Side-chain changes in a nanobody against Pancreas/duodenum homeobox protein 1

A lysine stood out on a helix of the target, offering both a charged tip for hydrogen bonding and a long hydrocarbon stem for packing. An aspartate lay in the loop just before it, and a glutamate further along the helix. The target was Pancreas/duodenum homeobox protein 1 from Thermodesulfobacteriota, possibly a single domain of it, and the binder was a 115-residue nanobody. All structures and changes in binding described here were computed, not measured.

Target sequence: MTTTSFSLPSPETLAATFSPEALSGLFPAARADSFFEAMFGDASEGAYDISLVFAGAGSGELRFEFRLHQRPGHCLRCSLTYGLPQVFARHPVLDVKGLAAELAAMACGDSTSVSFELDATQTLAPDLHVIPLTVRCAGA

Starting nanobody: QVQLQESGGGLVQAGGSLRLSCAVSGIIFSESSMYWYRQAPGKQRELVAVIQDEGYAFRADSAKGRFTISRDNTKNTVYLQMDNLKPEDTAVYYCNALVEMKQYWGQGTQVTVSS

In silico complex, binder last:
Amino acid sequence: MTTTSFSLPSPETLAATFSPEALSGLFPAARADSFFEAMFGDASEGAYDISLVFAGAGSGELRFEFRLHQRPGHCLRCSLTYGLPQVFARHPVLDVKGLAAELAAMACGDSTSVSFELDATQTLAPDLHVIPLTVRCAGA
Amino acid sequence: QVQLQESGGGLVQAGGSLRLSCAVSGIIFSESSMYWYRQAPGKQRELVAVIQDEGYAFRADSAKGRFTISRDNTKNTVYLQMDNLKPEDTAVYYCNALVEMKQYWGQGTQVTVSS
Repeated sequence: MTTTSFSLPSPETLAATFSPEALSGLFPAARADSFFEAMFGDASEGAYDISLVFAGAGSGELRFEFRLHQRPGHCLRCSLTYGLPQVFARHPVLDVKGLAAELAAMACGDSTSVSFELDATQTLAPDLHVIPLTVRCAGA
Repeated sequence: QVQLQESGGGLVQAGGSLRLSCAVSGIIFSESSMYWYRQAPGKQRELVAVIQDEGYAFRADSAKGRFTISRDNTKNTVYLQMDNLKPEDTAVYYCNALVEMKQYWGQGTQVTVSS
């Protein structure tokens, strides 16, 4: 019988761990083009880039954001991003389950079980939508 | 118990090829997503490729056009074919299985690409 303590590293340690470089190594920019190629048959049809950023931690949770930045000459708001969280959770090209597992391992250790949740798309600016990702380290 | 065993690493000249294999036991392989990660000296571990249980495969930018991931469910084995190798591909390569949101790791196999 095992019990896992969910004592997360300090905010400063987590911010250093989840640097832009580290996150781009886990969720490369090419994922967006692969996603659009799968959806439309042509990556240039995609209206936005997708990046992953660390947004903080609290209450035993790691918080990230998928940031959907409008590409020049495209219409982000026309792209129906408000339905994307359900698509993101299951889409094999984006592989959010594998991403969440590795994010948890970086913060909580390689043997950690994980759960994750995607929240509703938020509009931060006309050219920027956000899909929040919460990752939780679970005990064995 | 779950075991992942990598093989096929080694020393190769730039421009050469290697095929990594990872034999898996202790899980229902056909229901697992399989990953290759690598870690070079002084760098953080990075994703190289993934192949989902449904067969969809993704490769990172650094691997695009040069590496191919595949799986053989009859042999419970995932492969990474690495072509046109470059010195920057030098790293320990790790096989990883994700089953019910729990990761399982192999021991790693060293790939060294000489100039």

Numbering runs sequentially along each chain and follows no antibody scheme. In the starting model, the binder's Ser33, Leu98 and Met101 gathered around that lysine, target Lys97. Binder Tyr35 and Gln52 hydrogen-bonded to target Asp95, while Arg45 in the nanobody framework formed salt bridges with target Glu102 and Asp110. Each trial was made from, and compared with, the best design so far, called the parent sequence.

With p.Tyr35Phe applied in trial 1, predicted binding to the target was greatly reduced. Tyr35, in the binder's CDR1, had hydrogen-bonded to target Asp95 and rested against Asp95 and Gly98. Phenylalanine keeps the ring and lacks only the hydroxyl, which suggested that the hydrogen bond mattered. The variant could not be placed reliably on the target, so its own contacts were unknown.

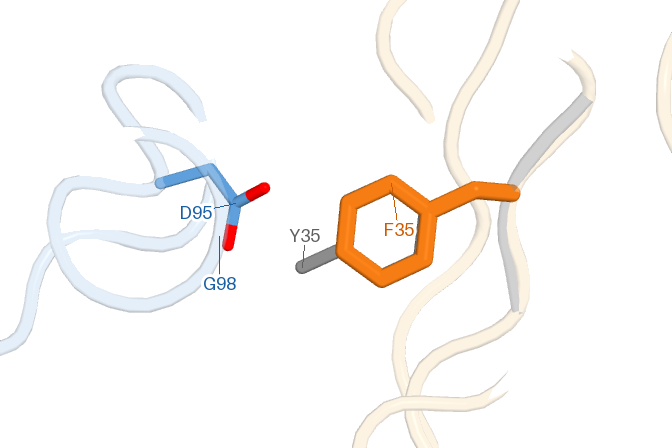
The p.Tyr35Phe change laid onto the parent pose near target Asp95 and Gly98, with the old side chain gray, the new one orange and target residues blue. The close-ups each come from a single predicted structure, whose polar contacts are dashed; the text goes by what most predictions agree on, which may be fewer bonds.

Following p.Tyr35Trp + p.Gln52Glu in trial 2, computed binding fell sharply, and no dependable pose emerged. Gln52 in CDR2 had hydrogen-bonded to target Asp95 and the backbone of Pro92. Charged glutamate cannot donate such bonds and might repel the aspartate, while tryptophan might crowd the space tyrosine had filled. Either change could have been responsible.

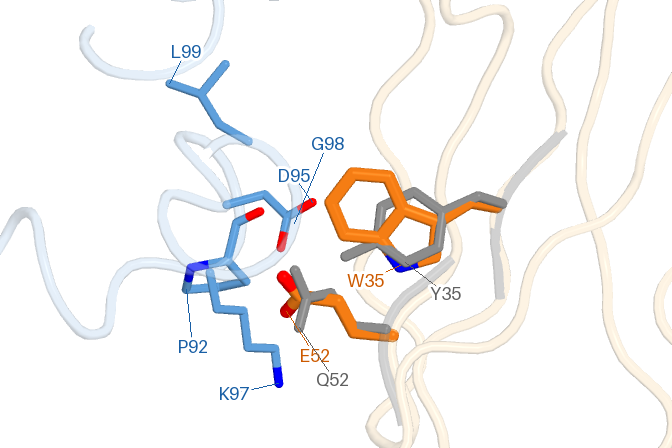
The p.Tyr35Trp + p.Gln52Glu changes laid onto the parent pose, with target Pro92, Asp95, Lys97 and Gly98.

In the p.Phe58Val variant of trial 3, the modelled interaction was roughly preserved. The CDR2 phenylalanine had leaned on target Arg31 and Ser34, whereas the smaller valine met Val93. One packing contact may have compensated for the other. With no clear gain, the change was not kept.

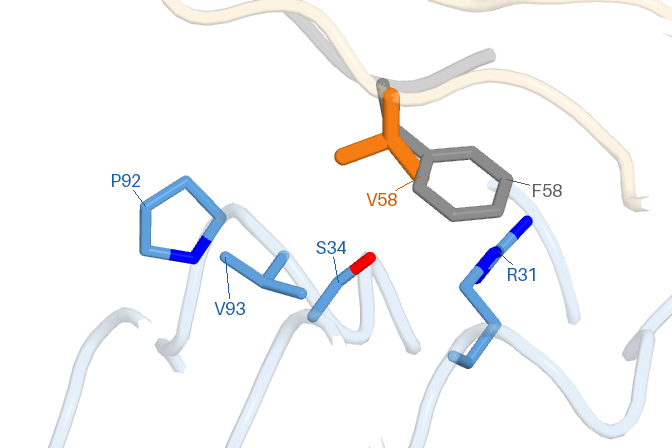
The p.Phe58Val change among target Arg31, Ser34, Pro92 and Val93.

Consider trial 4, p.Tyr35Lys + p.Phe58Trp, which was predicted to worsen binding severely. Lysine could in principle pair with target Asp95, but it gives up the ring that had lain against Asp95 and Gly98. Tryptophan added bulk where binder Phe58 had met target Arg31 and Ser34. No trustworthy pose resulted, and the two effects could not be separated.

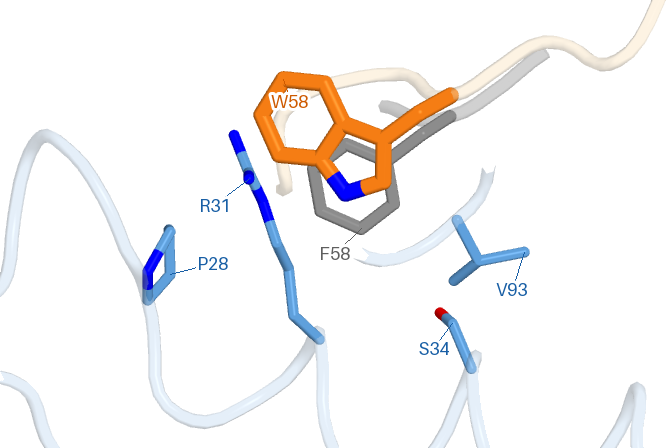
The p.Phe58Trp change near target Pro28, Arg31, Ser34 and Val93.

For p.Leu98Met + p.Met101Leu in trial 5, the predicted call was much worse. Both original CDR3 residues had packed against target Lys97, and Met101 also reached target Val114 and Phe116, with a backbone hydrogen bond to Val114. The swap kept both positions hydrophobic yet left the pose uncertain, so side-chain shape probably mattered at one or both.

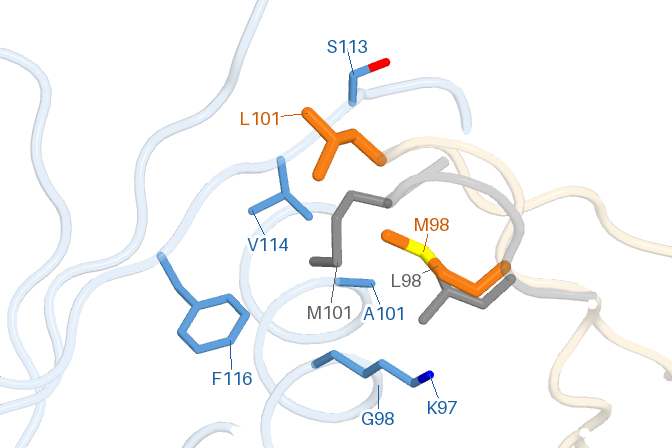
The p.Leu98Met + p.Met101Leu changes laid onto the parent pose, with target Lys97, Ala101, Val114 and Phe116.

The p.Lys102Leu variant of trial 6 was predicted to engage the target about as strongly as the parent sequence did. Lys102 in CDR3 had only grazed target Ser113, and leucine packed against it. A small polar loop residue presumably offered little reward for a hydrophobic partner. The starting design remained the parent sequence.

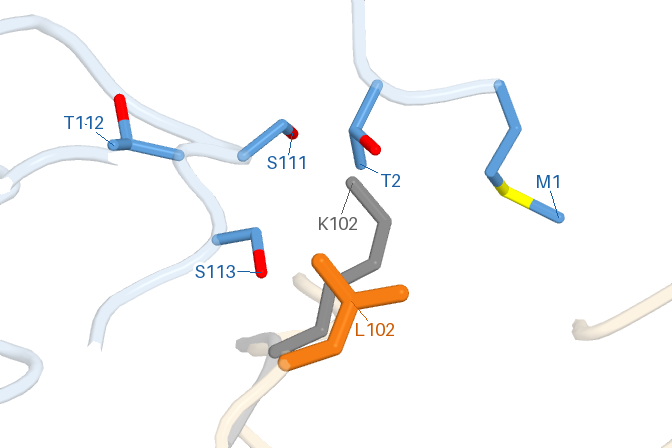
The p.Lys102Leu change beside target Ser111, Thr112 and Ser113.

With p.Ser33Ala applied in trial 7, predicted binding was enhanced. Ser33 in CDR1 had hydrogen-bonded to target Lys97, which alanine scarcely reached. Binder Gln52 now bonded to that lysine instead, and binder Ala60 settled against target Pro28, although the backbone bond between binder Met101 and target Val114 was lost. Removing the hydroxyl may have freed the lysine for a better-placed partner. This variant became the parent sequence.

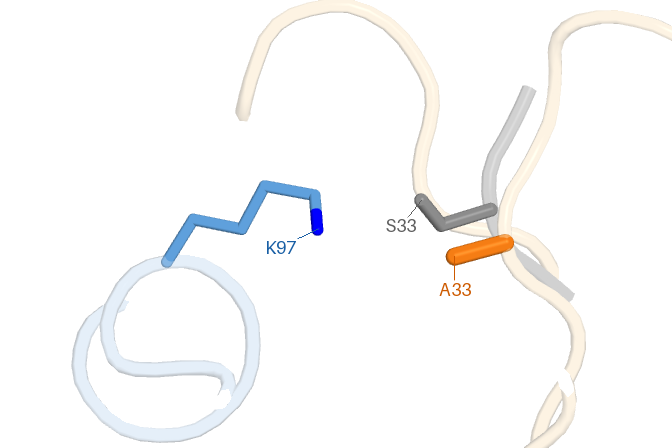
The p.Ser33Ala change beside target Lys97.

Following p.Met101Phe in trial 8, computed binding was greatly reduced. Like methionine, the ring contacted target Lys97, Val114 and Phe116, and the backbone bond to Val114 even returned. Elsewhere, however, binder Phe58 left target Ser34 and binder Ala60 left target Pro28. The rigid ring may have shifted how the nanobody sat, but the local contacts did not explain so large a loss.

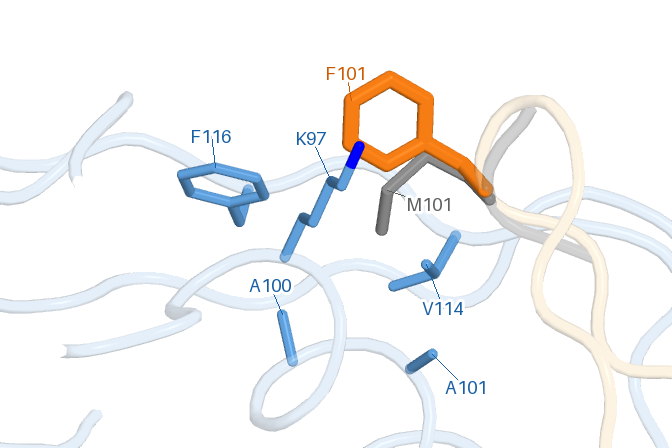
The p.Met101Phe change with target Lys97, Val114 and Phe116.

In the p.Leu98Glu variant of trial 9, the modelled interaction was severely weakened, with no reliable placement of the binder. A glutamate near target Lys97 might look like a ready salt bridge. Leucine, though, had been packing against that residue, probably along its hydrocarbon stem, where a carboxylate would be costly to bury.

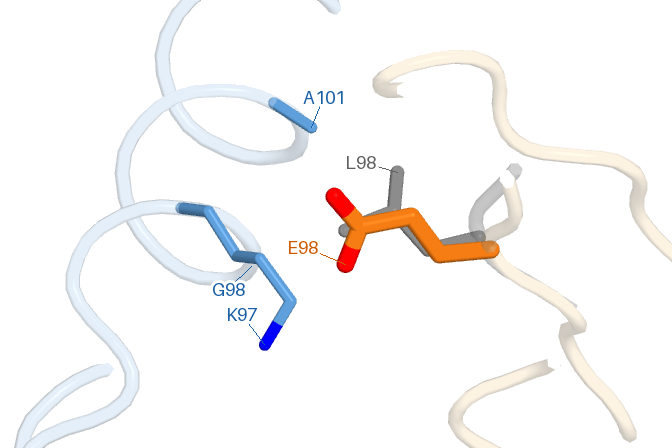
The p.Leu98Glu change laid onto the parent pose, with target Lys97, Gly98 and Ala101.

Consider trial 10, p.Tyr56Asp + p.Gln103Leu, which was predicted to improve binding. In CDR2, Asp56 kept the tyrosine's contact with target Pro92 but not with Val93. In CDR3, Leu103 gave up the glutamine's hydrogen bond to target Glu102, packed against Ala101 and Glu102, and made a backbone hydrogen bond with target Ser111.

Elsewhere, binder Asn96 took over hydrogen bonding to target Glu102, binder Tyr37 met target Leu26, and binder Met101 regained its backbone bond to target Val114, while binder Phe58 lost contact with target Pro28. Leucine may have fitted the helix face more snugly, but neither change was tested alone. Both joined p.Ser33Ala in the parent sequence.

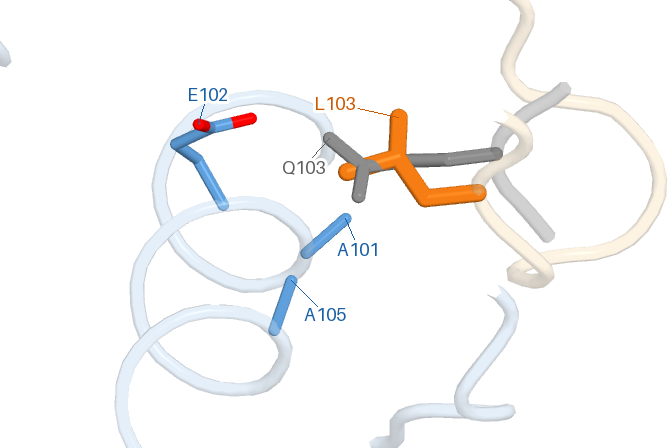
The p.Gln103Leu change against target Ala101, Glu102 and Ala105.

For p.Tyr35Arg in trial 11, the computed verdict was much worse. Arginine formed a salt bridge with target Asp95 but lost the tyrosine's packing against Asp95 and Gly98. The hydrogen bonds from binder Gln52 to target Lys97 and from binder Asn96 to target Glu102 also disappeared, as did binder Tyr37's contact with target Leu26, though binder Phe58 returned to target Pro28. Charge pairing apparently could not replace the fit of the ring.

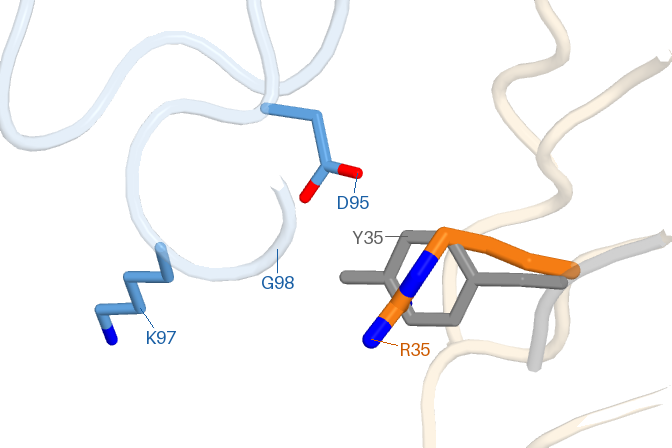
The p.Tyr35Arg change with target Asp95, Lys97 and Gly98.

The p.Tyr35Phe variant of trial 12 was predicted to engage the target far less strongly than the parent sequence did. As in trial 1, removing the hydroxyl that bonded to target Asp95 left no credible pose. The gains made elsewhere had seemingly not made that bond dispensable.

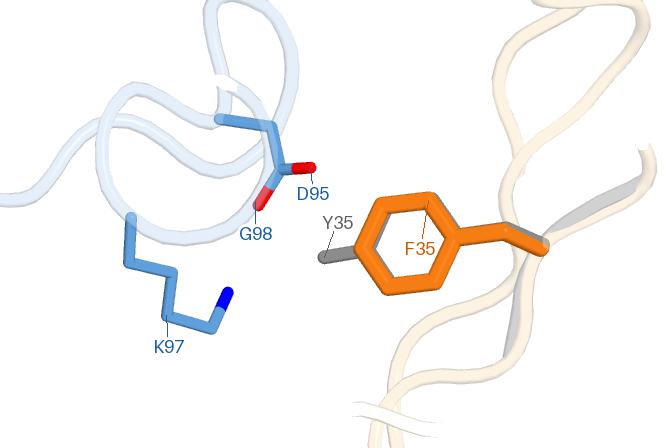
The p.Tyr35Phe change laid onto the parent pose, with target Asp95, Lys97 and Gly98.

With p.Lys102Asn applied in trial 13, expected binding was greatly reduced, and the pose became uncertain. In this parent sequence, binder Lys102 lay against target Ser111. Since leucine had been tolerated earlier, the short, polar asparagine may have offered too little hydrocarbon or altered the shape of CDR3. The two trials had different parent sequences, however, so the comparison was loose.

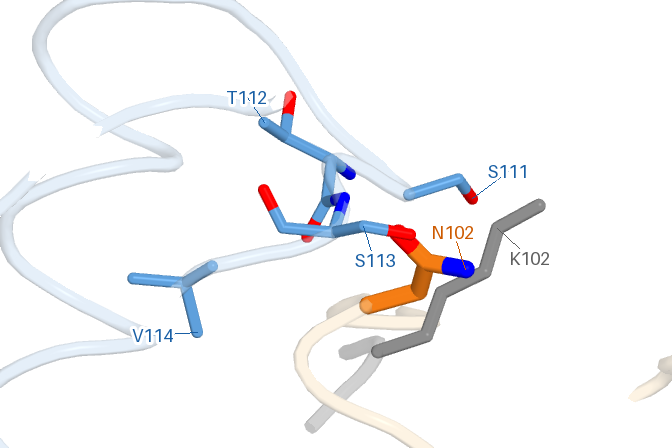
The p.Lys102Asn change laid onto the parent pose, along target Ser111 to Val114.

Following p.Phe58Tyr + p.Leu103Val in trial 14, predicted binding dropped steeply, and the complex could not be modelled with confidence. Binder Phe58 had only brushed target Val93, whereas Leu103 had covered target Ala101 and Glu102 and bonded through its backbone to Ser111. The shorter valine may have fallen short of the helix, though harm from the new tyrosine hydroxyl could not be excluded.

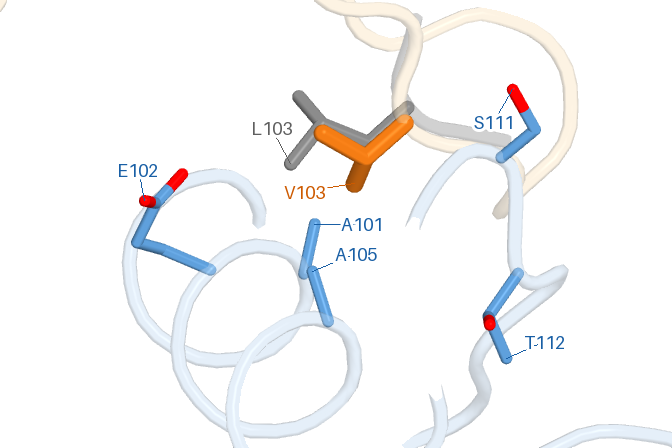
The p.Leu103Val change laid onto the parent pose, with target Ala101, Glu102, Ala105 and Ser111.

In the p.Leu98Tyr variant of trial 15, the computed interaction was greatly weakened, and no convincing pose was found. Tyrosine is longer and more rigid than the leucine that had rested on target Lys97. Together with the glutamate result, this suggested a space suited to a compact, nonpolar side chain.

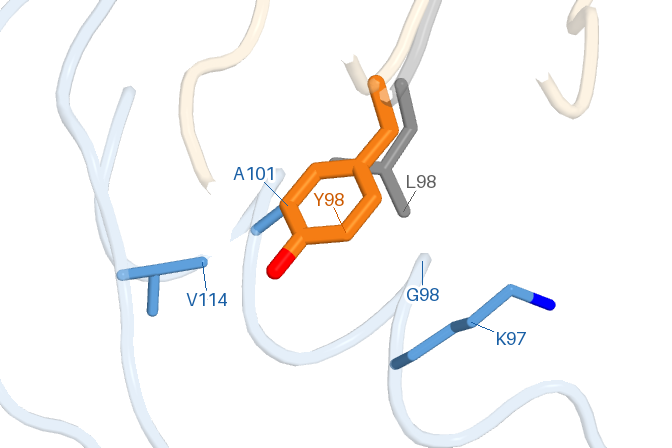
The p.Leu98Tyr change laid onto the parent pose, with target Lys97, Gly98, Ala101 and Val114.

Consider trial 16, p.Met101Phe, which was predicted to worsen binding greatly. Phenylalanine kept the packing and backbone bond with target Val114 but lost Lys97 and Phe116, and binder Trp105 came away from target Ala105. The losses differed from those in trial 8, yet both results fitted the idea that flexible methionine could occupy this spot without disturbing contacts elsewhere.

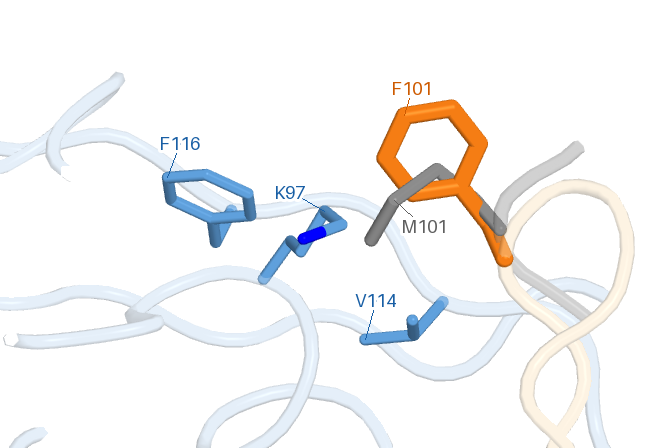
The p.Met101Phe change beside target Lys97, Val114 and Phe116.

For p.Tyr35Leu + p.Tyr104Arg in trial 17, the predicted call was far worse, with no dependable pose. Leucine could supply neither the hydrogen bond to target Asp95 nor a flat ring over Gly98. Tyr104 in CDR3 had made only glancing contact with target Ser111. Earlier trials made binder position 35 the likelier cause, but the arginine was never tested alone.

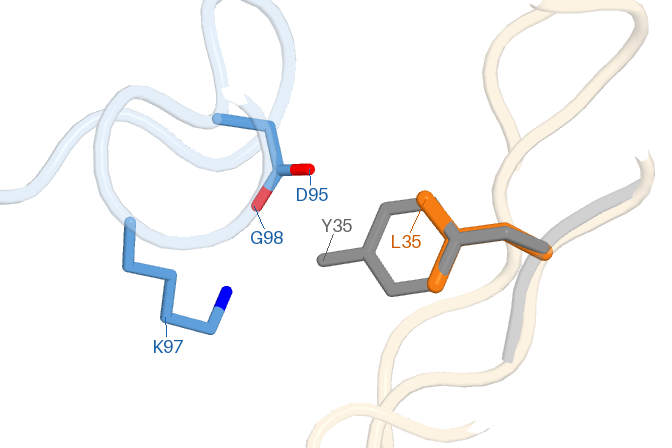
The p.Tyr35Leu change laid onto the parent pose, with target Asp95, Lys97 and Gly98.

The p.Tyr35Met variant of trial 18 was predicted to engage the target much less strongly than the parent sequence did, and it could not be positioned reliably. Methionine adapts well to many surfaces, but it has no hydroxyl for target Asp95 and no ring to lay against Gly98. The site appeared to need both, and the change was not kept.

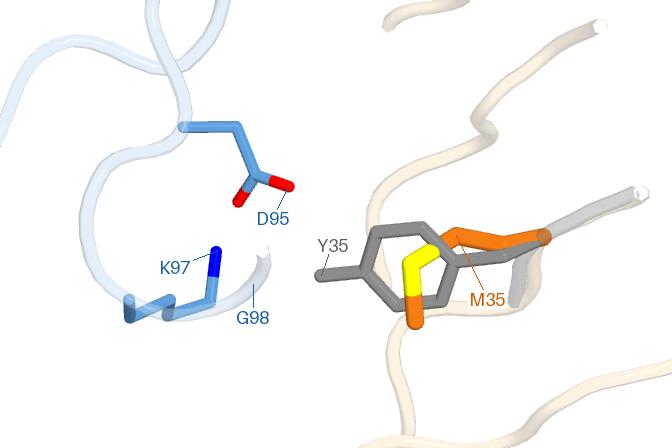
The p.Tyr35Met change laid onto the parent pose, with target Asp95, Lys97 and Gly98.

The best design overall came from trial 10 and carried p.Ser33Ala + p.Tyr56Asp + p.Gln103Leu. Its predicted binding was far better than that of the starting nanobody, and its interface was modelled with confidence.

Final sequence: QVQLQESGGGLVQAGGSLRLSCAVSGIIFSESAMYWYRQAPGKQRELVAVIQDEGDAFRADSAKGRFTISRDNTKNTVYLQMDNLKPEDTAVYYCNALVEMKLYWGQGTQVTVSS

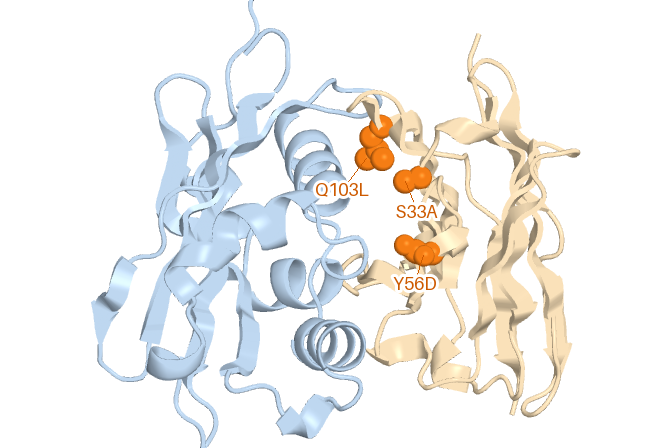
The whole final complex, with the target pale blue, the binder pale orange and the side chains that differ from the start as orange spheres.

Against this target, the predictions favored tyrosine at binder position 35, with its hydroxyl on target Asp95 and its ring against Gly98. They also favored nonpolar, nonaromatic side chains in CDR3: Leu98 on target Lys97, Met101 reaching target Lys97, Val114 and Phe116, and Leu103, introduced together with binder Asp56, on target Ala101 and Glu102. Alanine was preferred to serine at binder position 33. In the final model, binder Gln52, Asn96 and Arg45 supplied polar partners for the target's charged residues and framework Tyr37 and Trp105 added packing, although none of these was tested individually.

Binder positions 58 and 102 accepted valine and leucine respectively in the starting design, without predicted gain. The predictions argued against every replacement tried for binder Tyr35, against aromatic rings at 98 or 101, and against asparagine at 102. They also disfavored trading a well-packed side chain for a complementary charge, whether arginine facing target Asp95 or glutamate facing target Lys97.